# Nanobody substitutions against a putative zinc ribbon protein

The target was a putative zinc ribbon domain-containing protein from Bacteroidota.

Target sequence: MENQSKICQSCGMPLDKDPNKGGTNADNSKSDKYCSFCFKDGVFFDEGISLKEKIEKNILIAVERMNIPESQARQMAESILPNLERWKQ

Starting nanobody, numbered sequentially along the chain: QLQLQESGPGLVKPSETLSLTCTVSGGSDYYPRSYSSWIRQPPGKGLEWIGHIFHNGDTNYNPSLENRVTISVDTSKNQFSLKLSSVTAADTAVYYCAREDVSPLPGMSLVYRGQGTLVTVSS

Structure prediction before any mutation:
């Protein structure tokens, strides 16, 4: 069984596309779970945001910045984000 | 669509500091999942990555250059810059600025690159 690229457990981006090779923990070590765009010094840049708000934010970025059709972006965000570690209770 | 333009002196004397600015225009510059890079191509050679800077100011540099390189960003002017100290003839190259906007979901990143500017190090 082939291992696939891991994804950020906060936003869903592929971790192998993070030029910083992961965010940083509180002890300045690299996170193997969260990308550098989400996570620094042991905290998320968007602490306090709800899962629903994160889904809508990712859809907006995908549509406006990446030219991904809204329906496709919504399907991806809604299928991926709820299953990520950050958003599970 | 974003456009990138390098500017700065085309001739720099040995031992001095090479200083270039990249101006980003053509749309909103703000995107927290972006990073901006400097790359160079010496005459007749391949591309060499110099370093990059993120929107929050964090940097990574090519280890072979890191003791001479500073990359900085001025978000109020939509610019980022390169300073390379103590230059020699080996630093003669076409210098490019680039920007990558990274998708938060599976998909392609968007990459923007300037046309390049030749910097010659000569006495």
């Amino acid at each position: 069984m082939e291992n696939q690229s891991k994804i950020c457990q906060s936003c869903g981006m592929p971790l192998d596309k993070d030029p910083n090779k992961g965010g940083t923990n509180a002890d300045n070590s690299k996170s193997d779970k969260y990308c550098s765009f989400c996570f620094k010094d042991g905290v998320f840049f968007d602490e306090g945001i709800s899962l629903k708000e994160k889904i809508e934010k990712n859809i907006l970025i995908a549509v406006e910045r990446m030219n991904i059709p809204e329906s496709q972006a919504r399907q991806m965000a809604e299928s991926i984000l709820p299953n990520l570690e950050r958003w599970k209770q | 669509q974003l456009q990138l333009q390098e500017s700065g002196p085309g001739l720099v004397k040995p031992s001095e500091t090479l200083s270039l600015t990249c101006t980003v225009s053509g749309g909103s510059d703000y995107y927290p999942r972006s990073y901006s890079s400097w790359i160079r191509q010496p005459p007749g050679k391949g591309l060499e990555w110099i370093g990059h800077i993120f929107h929050n100011g964090d940097t990574n540099y090519n280890p072979s250059l890191e003791n001479r390189v500073t990359i900085s960003v001025d978000t109020s002017k939509n610019q980022f810059s390169l300073k390379l100290s103590s230059v020699t003839a080996a630093d003669t190259a076409v210098y490019y600025c680039a920007r990558e906007d990274v998708s938060p979901l599976p998909g392609m990143s968007l990459v923007y690159r300037g046309q390049g500017t030749l910097v010659t190090v000569s006495s």

Every structure and outcome described here came from computational prediction, not from measurement.

## S28R and D29A

The predicted outcome of S28R and D29A in CDR1 was a loss of binding against the starting design, the first baseline. The backbone of S28 had hydrogen-bonded to target R65, which D29 grazed. Added positive charge may have repelled that arginine, but no reliable complex emerged to show it.

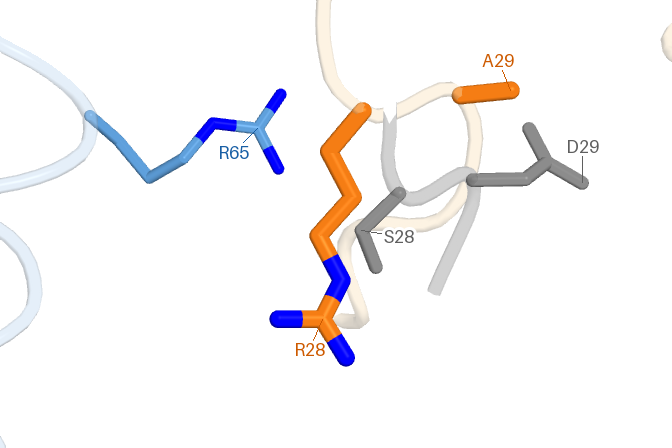
S28R and D29A with target R65, with old side chains in gray, new ones in orange and target residues in blue. These views use one predicted model apiece and draw its polar contacts as dashes; a bond that most other predictions lack is treated as absent in the text.

## P32D and R33Y

With P32D and R33Y in CDR1, predicted affinity increased relative to the baseline. P32 had only brushed target F37, whereas D32 formed a salt bridge with target K57. R33 had rested on target F37, near the like charge of K54; Y33 packed against target C11, F37 and I61, its backbone hydrogen-bonding to R65. Better charge matching and aromatic packing could both have helped. This design became the baseline.

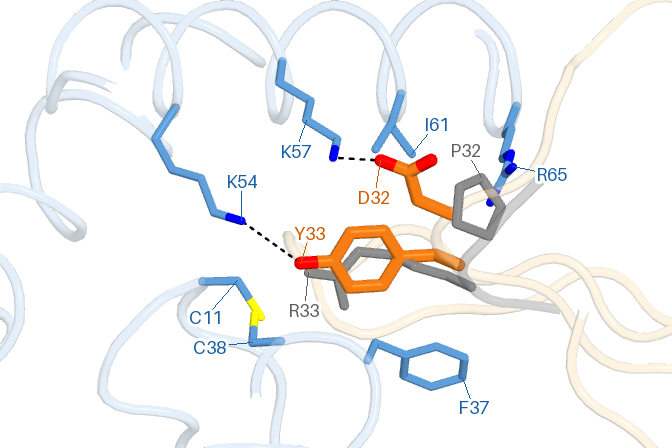
P32D and R33Y with target C11, F37, K54, K57, I61 and R65.

## F54H and L105F

The binder with F54H in CDR2 and L105F in CDR3 was predicted to underperform the baseline. H54 kept target F37 but lost P19 and N20. Position 105 went from target G12 and A77 to N58, A62, M76 and A77. Either substitution could have been responsible, and neither was kept.

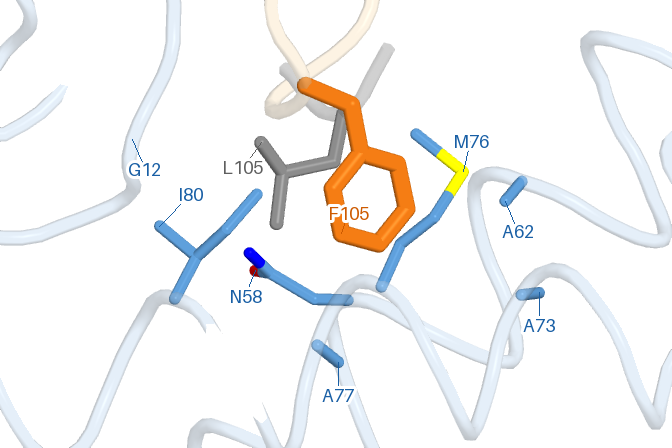
L105F with target G12, N58, A62, M76 and A77.

## Y31D and P104I

Modelled with the target, the variant with Y31D in CDR1 and P104I in CDR3 seemed a far weaker binder. Y31 had skimmed target R65, while P104 had nestled against target C11, M13 and I61. The variant could not be placed reliably, leaving the cause unresolved.

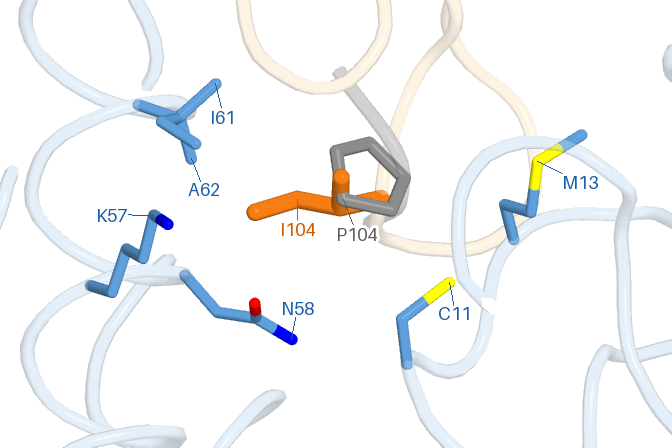
P104I with target C11, M13, N58 and I61.

## S103R

For S103R in CDR3, predicted binding was lower. Serine had touched target M66, and arginine also reached I61 and A62. The binder's backbone hydrogen bonds from Y33 and V102 to target R65 disappeared. A long, charged side chain probably suited this nonpolar helical patch poorly, despite its wider reach.

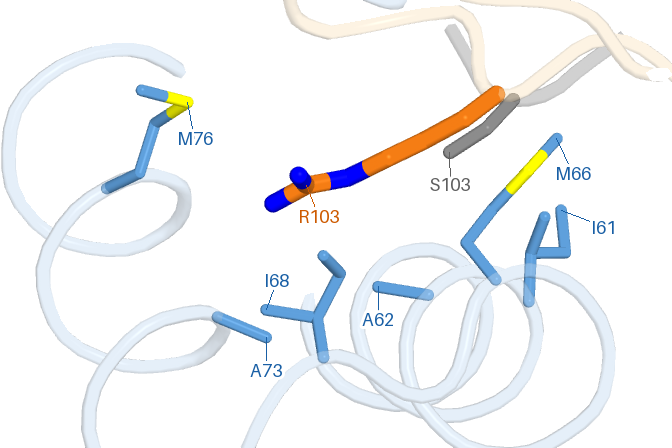
S103R with target I61, A62 and M66.

## V102I and P104I

Modelling indicated that V102I and P104I in CDR3 greatly weakened the interface. Position 102 exchanged its backbone bond to target R65 for packing against M13, K17 and F37. Position 104 kept target C11 and I61 but traded M13 for N58. Both designs containing P104I fared badly, suggesting that proline's rigid ring helped shape the loop.

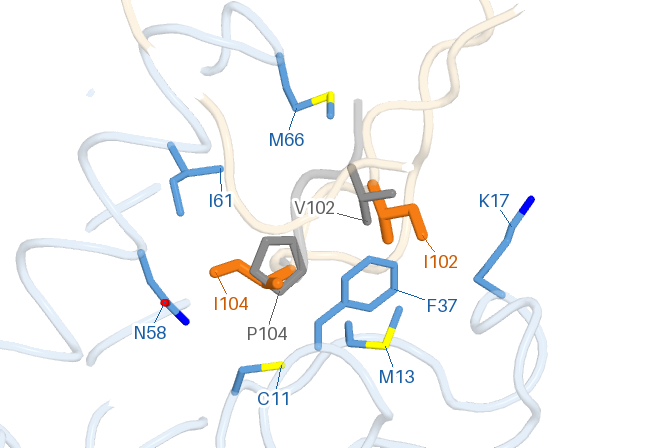
V102I and P104I with target C11, M13, K17, F37, N58 and I61.

## H52N and F54H

The computed outcome of H52N and F54H in CDR2 was essentially no change in binding. H52 had grazed target P19 and N20, while N52 made no lasting contact. H54 again kept only target F37, and binder Y35 gained a hydrogen bond to target N20, perhaps compensating. The baseline stayed.

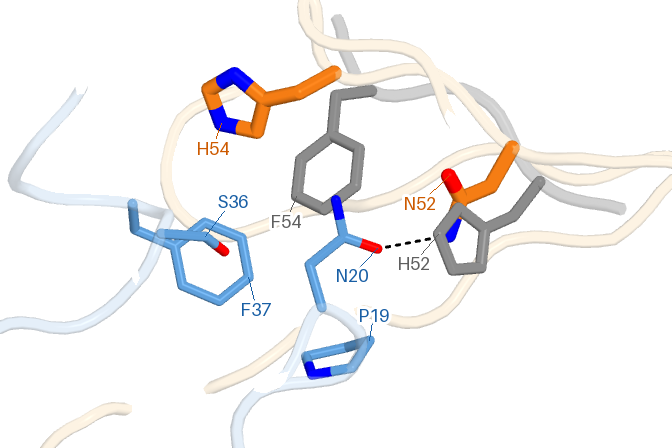
H52N and F54H with target P19, N20, S36 and F37.

## L105F

With L105F alone in CDR3, predicted affinity decreased relative to the baseline. Phenylalanine again left target G12, kept A77 and added N58, A62 and M76, while binder Y33, D101 and V102 lost contacts with target R65. The bulkier ring may have shifted the binder against the target's helices. This also made L105F the likelier culprit in its pairing with F54H.

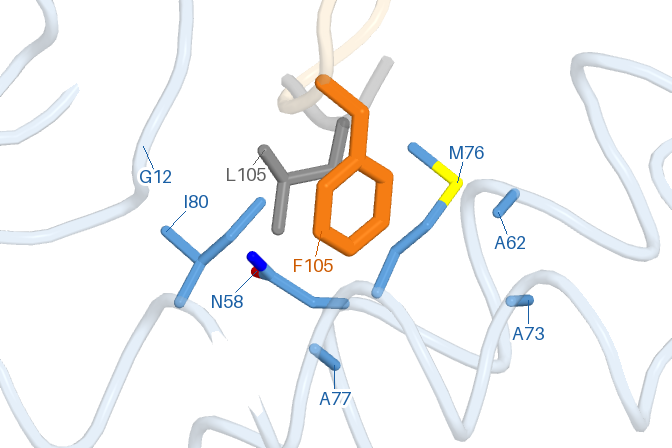
L105F with target G12, N58, A62, M76 and A77.

## V102Q and P106S

The binder with V102Q and P106S in CDR3 roughly matched the baseline in predicted binding. Q102 retained the backbone bond to target R65, packed against M13 and F37, and hydrogen-bonded to the backbone of K17. P106 had lain against target I68 and M76, but S106 only skimmed P14, K17 and M76. A gain may have offset a loss; neither substitution was kept.

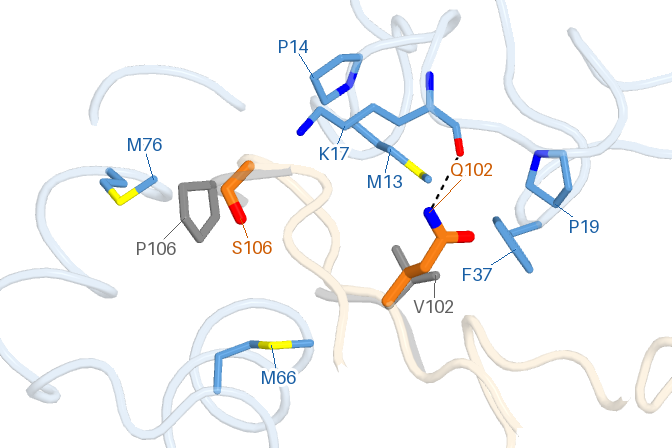
V102Q and P106S with target M13, P14, K17, F37 and M76.

## D32I and S34Y

In the modelled complex, the CDR1 variant with D32I and S34Y seemed about as strong a binder as the baseline. I32 gave up the salt bridge to target K57 and merely brushed F37, as position 34 did before and after. The backbone bonds to target R65 also vanished, so neither they nor the bridge appeared indispensable. The pair was set aside.

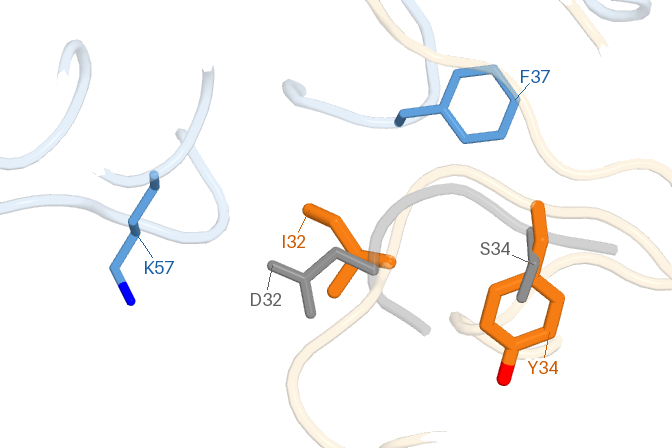
D32I and S34Y with target F37 and K57.

## D32W and V102K

For D32W in CDR1 and V102K in CDR3, predicted binding held about steady. W32 lost the bridge to target K57 and hardly touched F37. K102 exchanged the backbone bond to target R65 for packing against M13 and F37 and a hydrogen bond to the K17 backbone. Lysine's long aliphatic stem plausibly suited that nonpolar patch. The baseline remained.

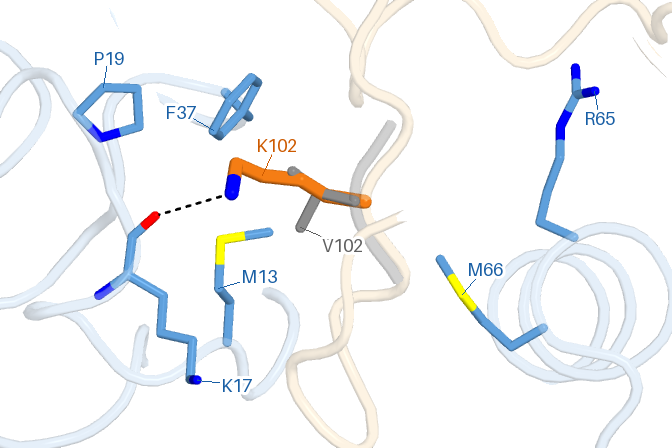
V102K with target M13, K17, F37 and R65.

## G107D

Modelling indicated that G107D in CDR3 left the interface about as strong as before. Glycine had scarcely reached target P14 and K17; aspartate packed against the first and formed a salt bridge with the second. Losses elsewhere, including binder Y35 against target F37, may have cancelled the benefit. G107D was not carried forward.

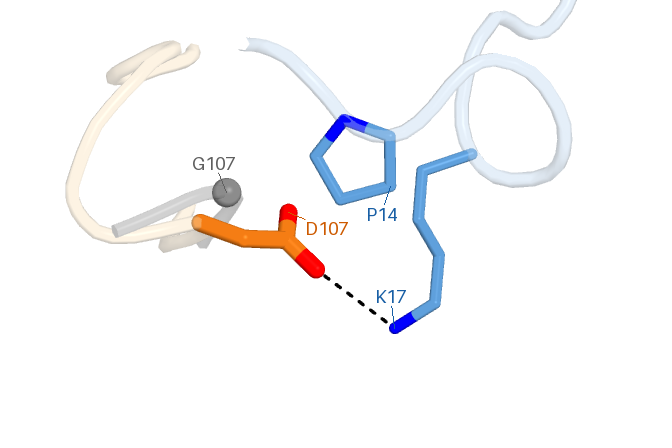
G107D with target P14 and K17.

## P106V

The predicted outcome of P106V in CDR3 was a loss of binding. Valine kept target M76 but lost I68. Nearby, binder P104 traded target M13 for N58, and binder L105 left target G12. Proline may therefore have helped position its neighbours as well as supplying packing.

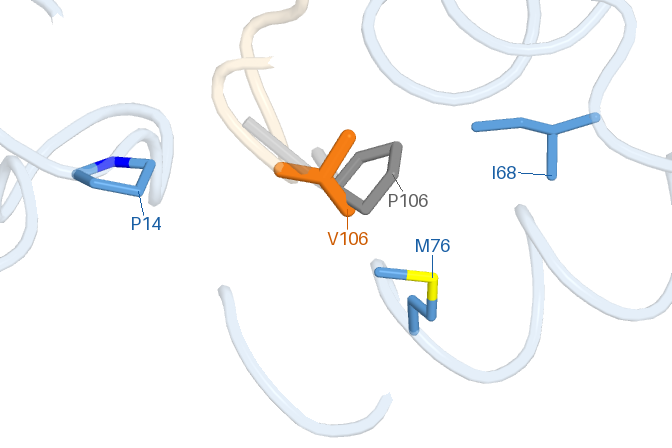
P106V with target P14, I68 and M76.

## Y31F and S109G

With Y31F in CDR1 and S109G in CDR3, predicted affinity fell far below the baseline. Y31 had only grazed target R65, and S109 target M66. No dependable complex emerged, and those light contacts did not explain so large a drop.

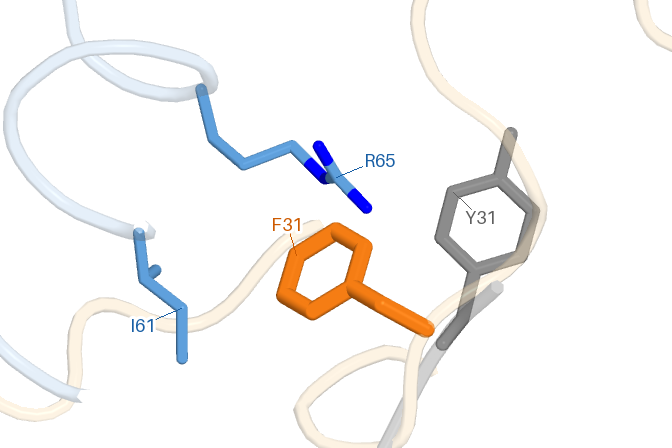
Y31F with target I61 and R65.

## Y33E and P104W

The binder with Y33E in CDR1 and P104W in CDR3 was predicted to underperform the baseline by a wide margin. Y33 and P104 had together covered target C11, M13, F37 and I61. A charge and a bulky ring plausibly disrupted this hydrophobic fit, though the variant's placement was too uncertain to tell.

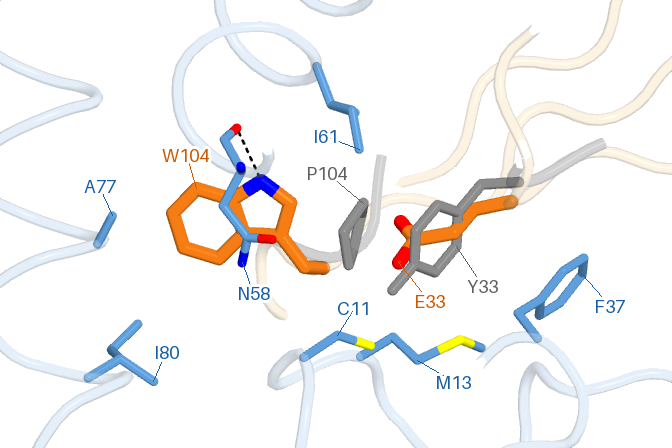
Y33E and P104W with target C11, M13, F37 and I61.

## D32E

Modelled with the target, the CDR1 variant D32E seemed little different as a binder. Glutamate preserved the salt bridge to target K57, though not aspartate's packing against it. The backbone bonds to target R65 again disappeared without evident cost. D32 stayed in the baseline.

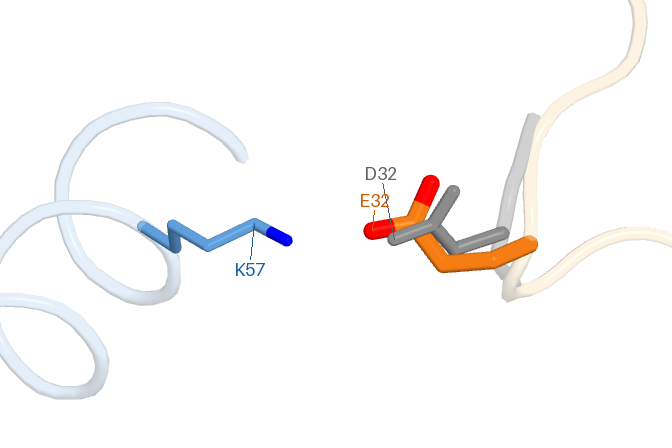
D32E with target K57.

## V102I

For V102I alone in CDR3, predicted binding was higher. Isoleucine kept the backbone bond to target R65 and added packing against F37, which binder Y35 relinquished. Its extra carbon probably improved the nonpolar fit, and the result pointed to P104I as the liability in their earlier pairing. This design became the baseline.

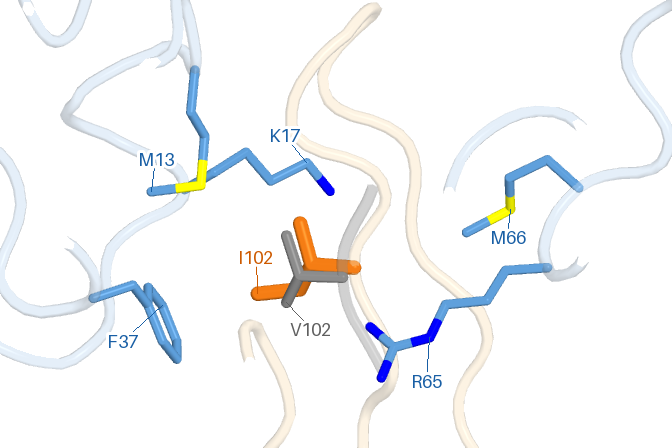
V102I with target M13, K17, F37, R65 and M66.

## G107Y and L110V

Modelling indicated that G107Y and L110V in CDR3 strengthened the interface. Where glycine had skimmed target P14 and K17, tyrosine lay against both and M13. V110 kept leucine's contact with target M66. Binder M108 gained target I68, while L105 lost target A77. The ring's broad packing offered a plausible explanation, but neither substitution was tested alone. Both entered the baseline.

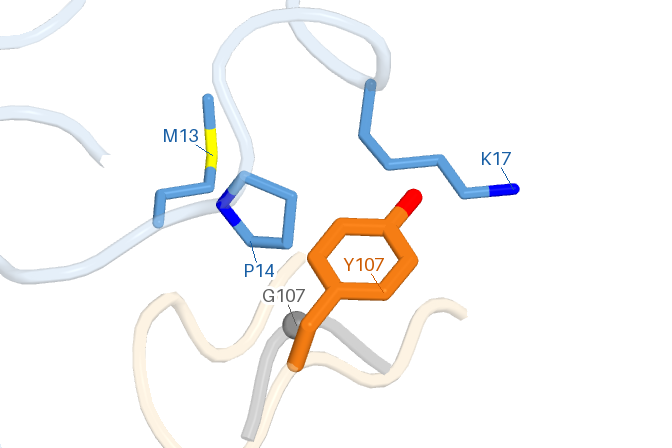
G107Y with target M13, P14 and K17.

## D101E and Y107G

The predicted outcome of D101E and Y107G in CDR3 was weaker binding. E101 kept aspartate's packing against target R65 and added a salt bridge. G107 surrendered the ring's packing against target M13, P14 and K17, and binder M108 lost target I68. The lost packing may have outweighed the new charge pair.

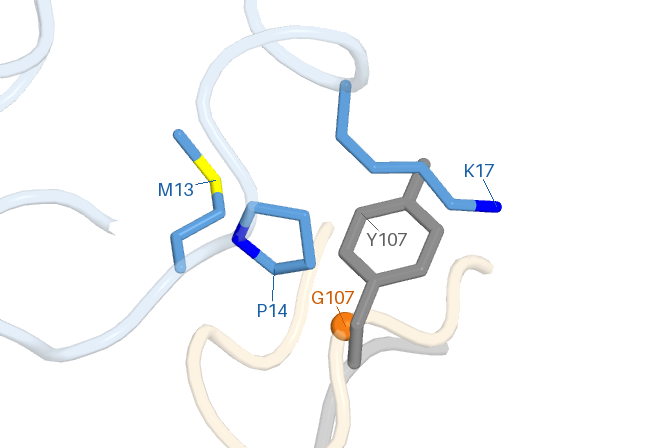
Y107G with target M13, P14 and K17.

## The resulting design and the target's preferences

The best design carried P32D, R33Y, V102I, G107Y and L110V, and ranked far above the start in predicted binding.

Final sequence: QLQLQESGPGLVKPSETLSLTCTVSGGSDYYDYSYSSWIRQPPGKGLEWIGHIFHNGDTNYNPSLENRVTISVDTSKNQFSLKLSSVTAADTAVYYCAREDISPLPYMSVVYRGQGTLVTVSS

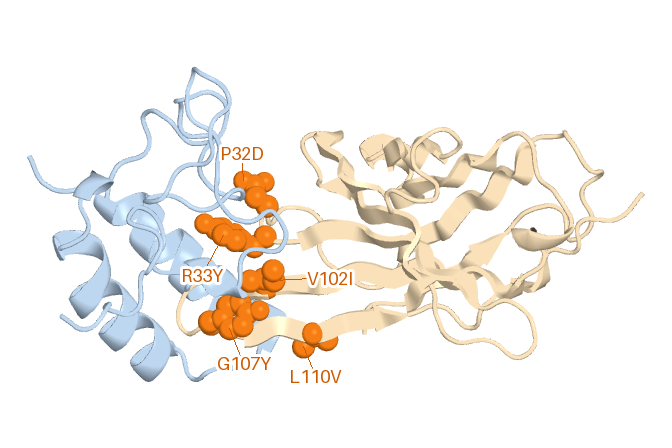
The whole final complex, with the target in pale blue, the binder in pale orange and side chains differing from the start as orange spheres.

The predictions favored a largely hydrophobic centre: aromatic Y33, aliphatic I102 and compact P104 on the binder, covering target C11, M13, F37 and I61. Along CDR3, they favored small S103 against target M66, leucine at 105 against target M76, I80 and L81, and proline at 106 against target I68 and M76. Tyrosine at 107, introduced together with V110, covered target M13, P14 and K17.

In CDR2, the final model placed F54 against target P19, N20 and F37, with a salt bridge from D58 to target K40 and a hydrogen bond from N60 to target N20; those polar residues were never varied. Binder position 32 appeared tolerant, and an added salt bridge did not reliably raise predicted affinity.

The predictions disfavored arginine at binder position 103, phenylalanine at 105 and valine at 106. S28R with D29A also ranked lower, and every design replacing P104 or Y31 ranked far lower, although always alongside another substitution. Overall, the models favored nonpolar packing that preserved the fit of CDR3 over side chains that simply reached more of the target.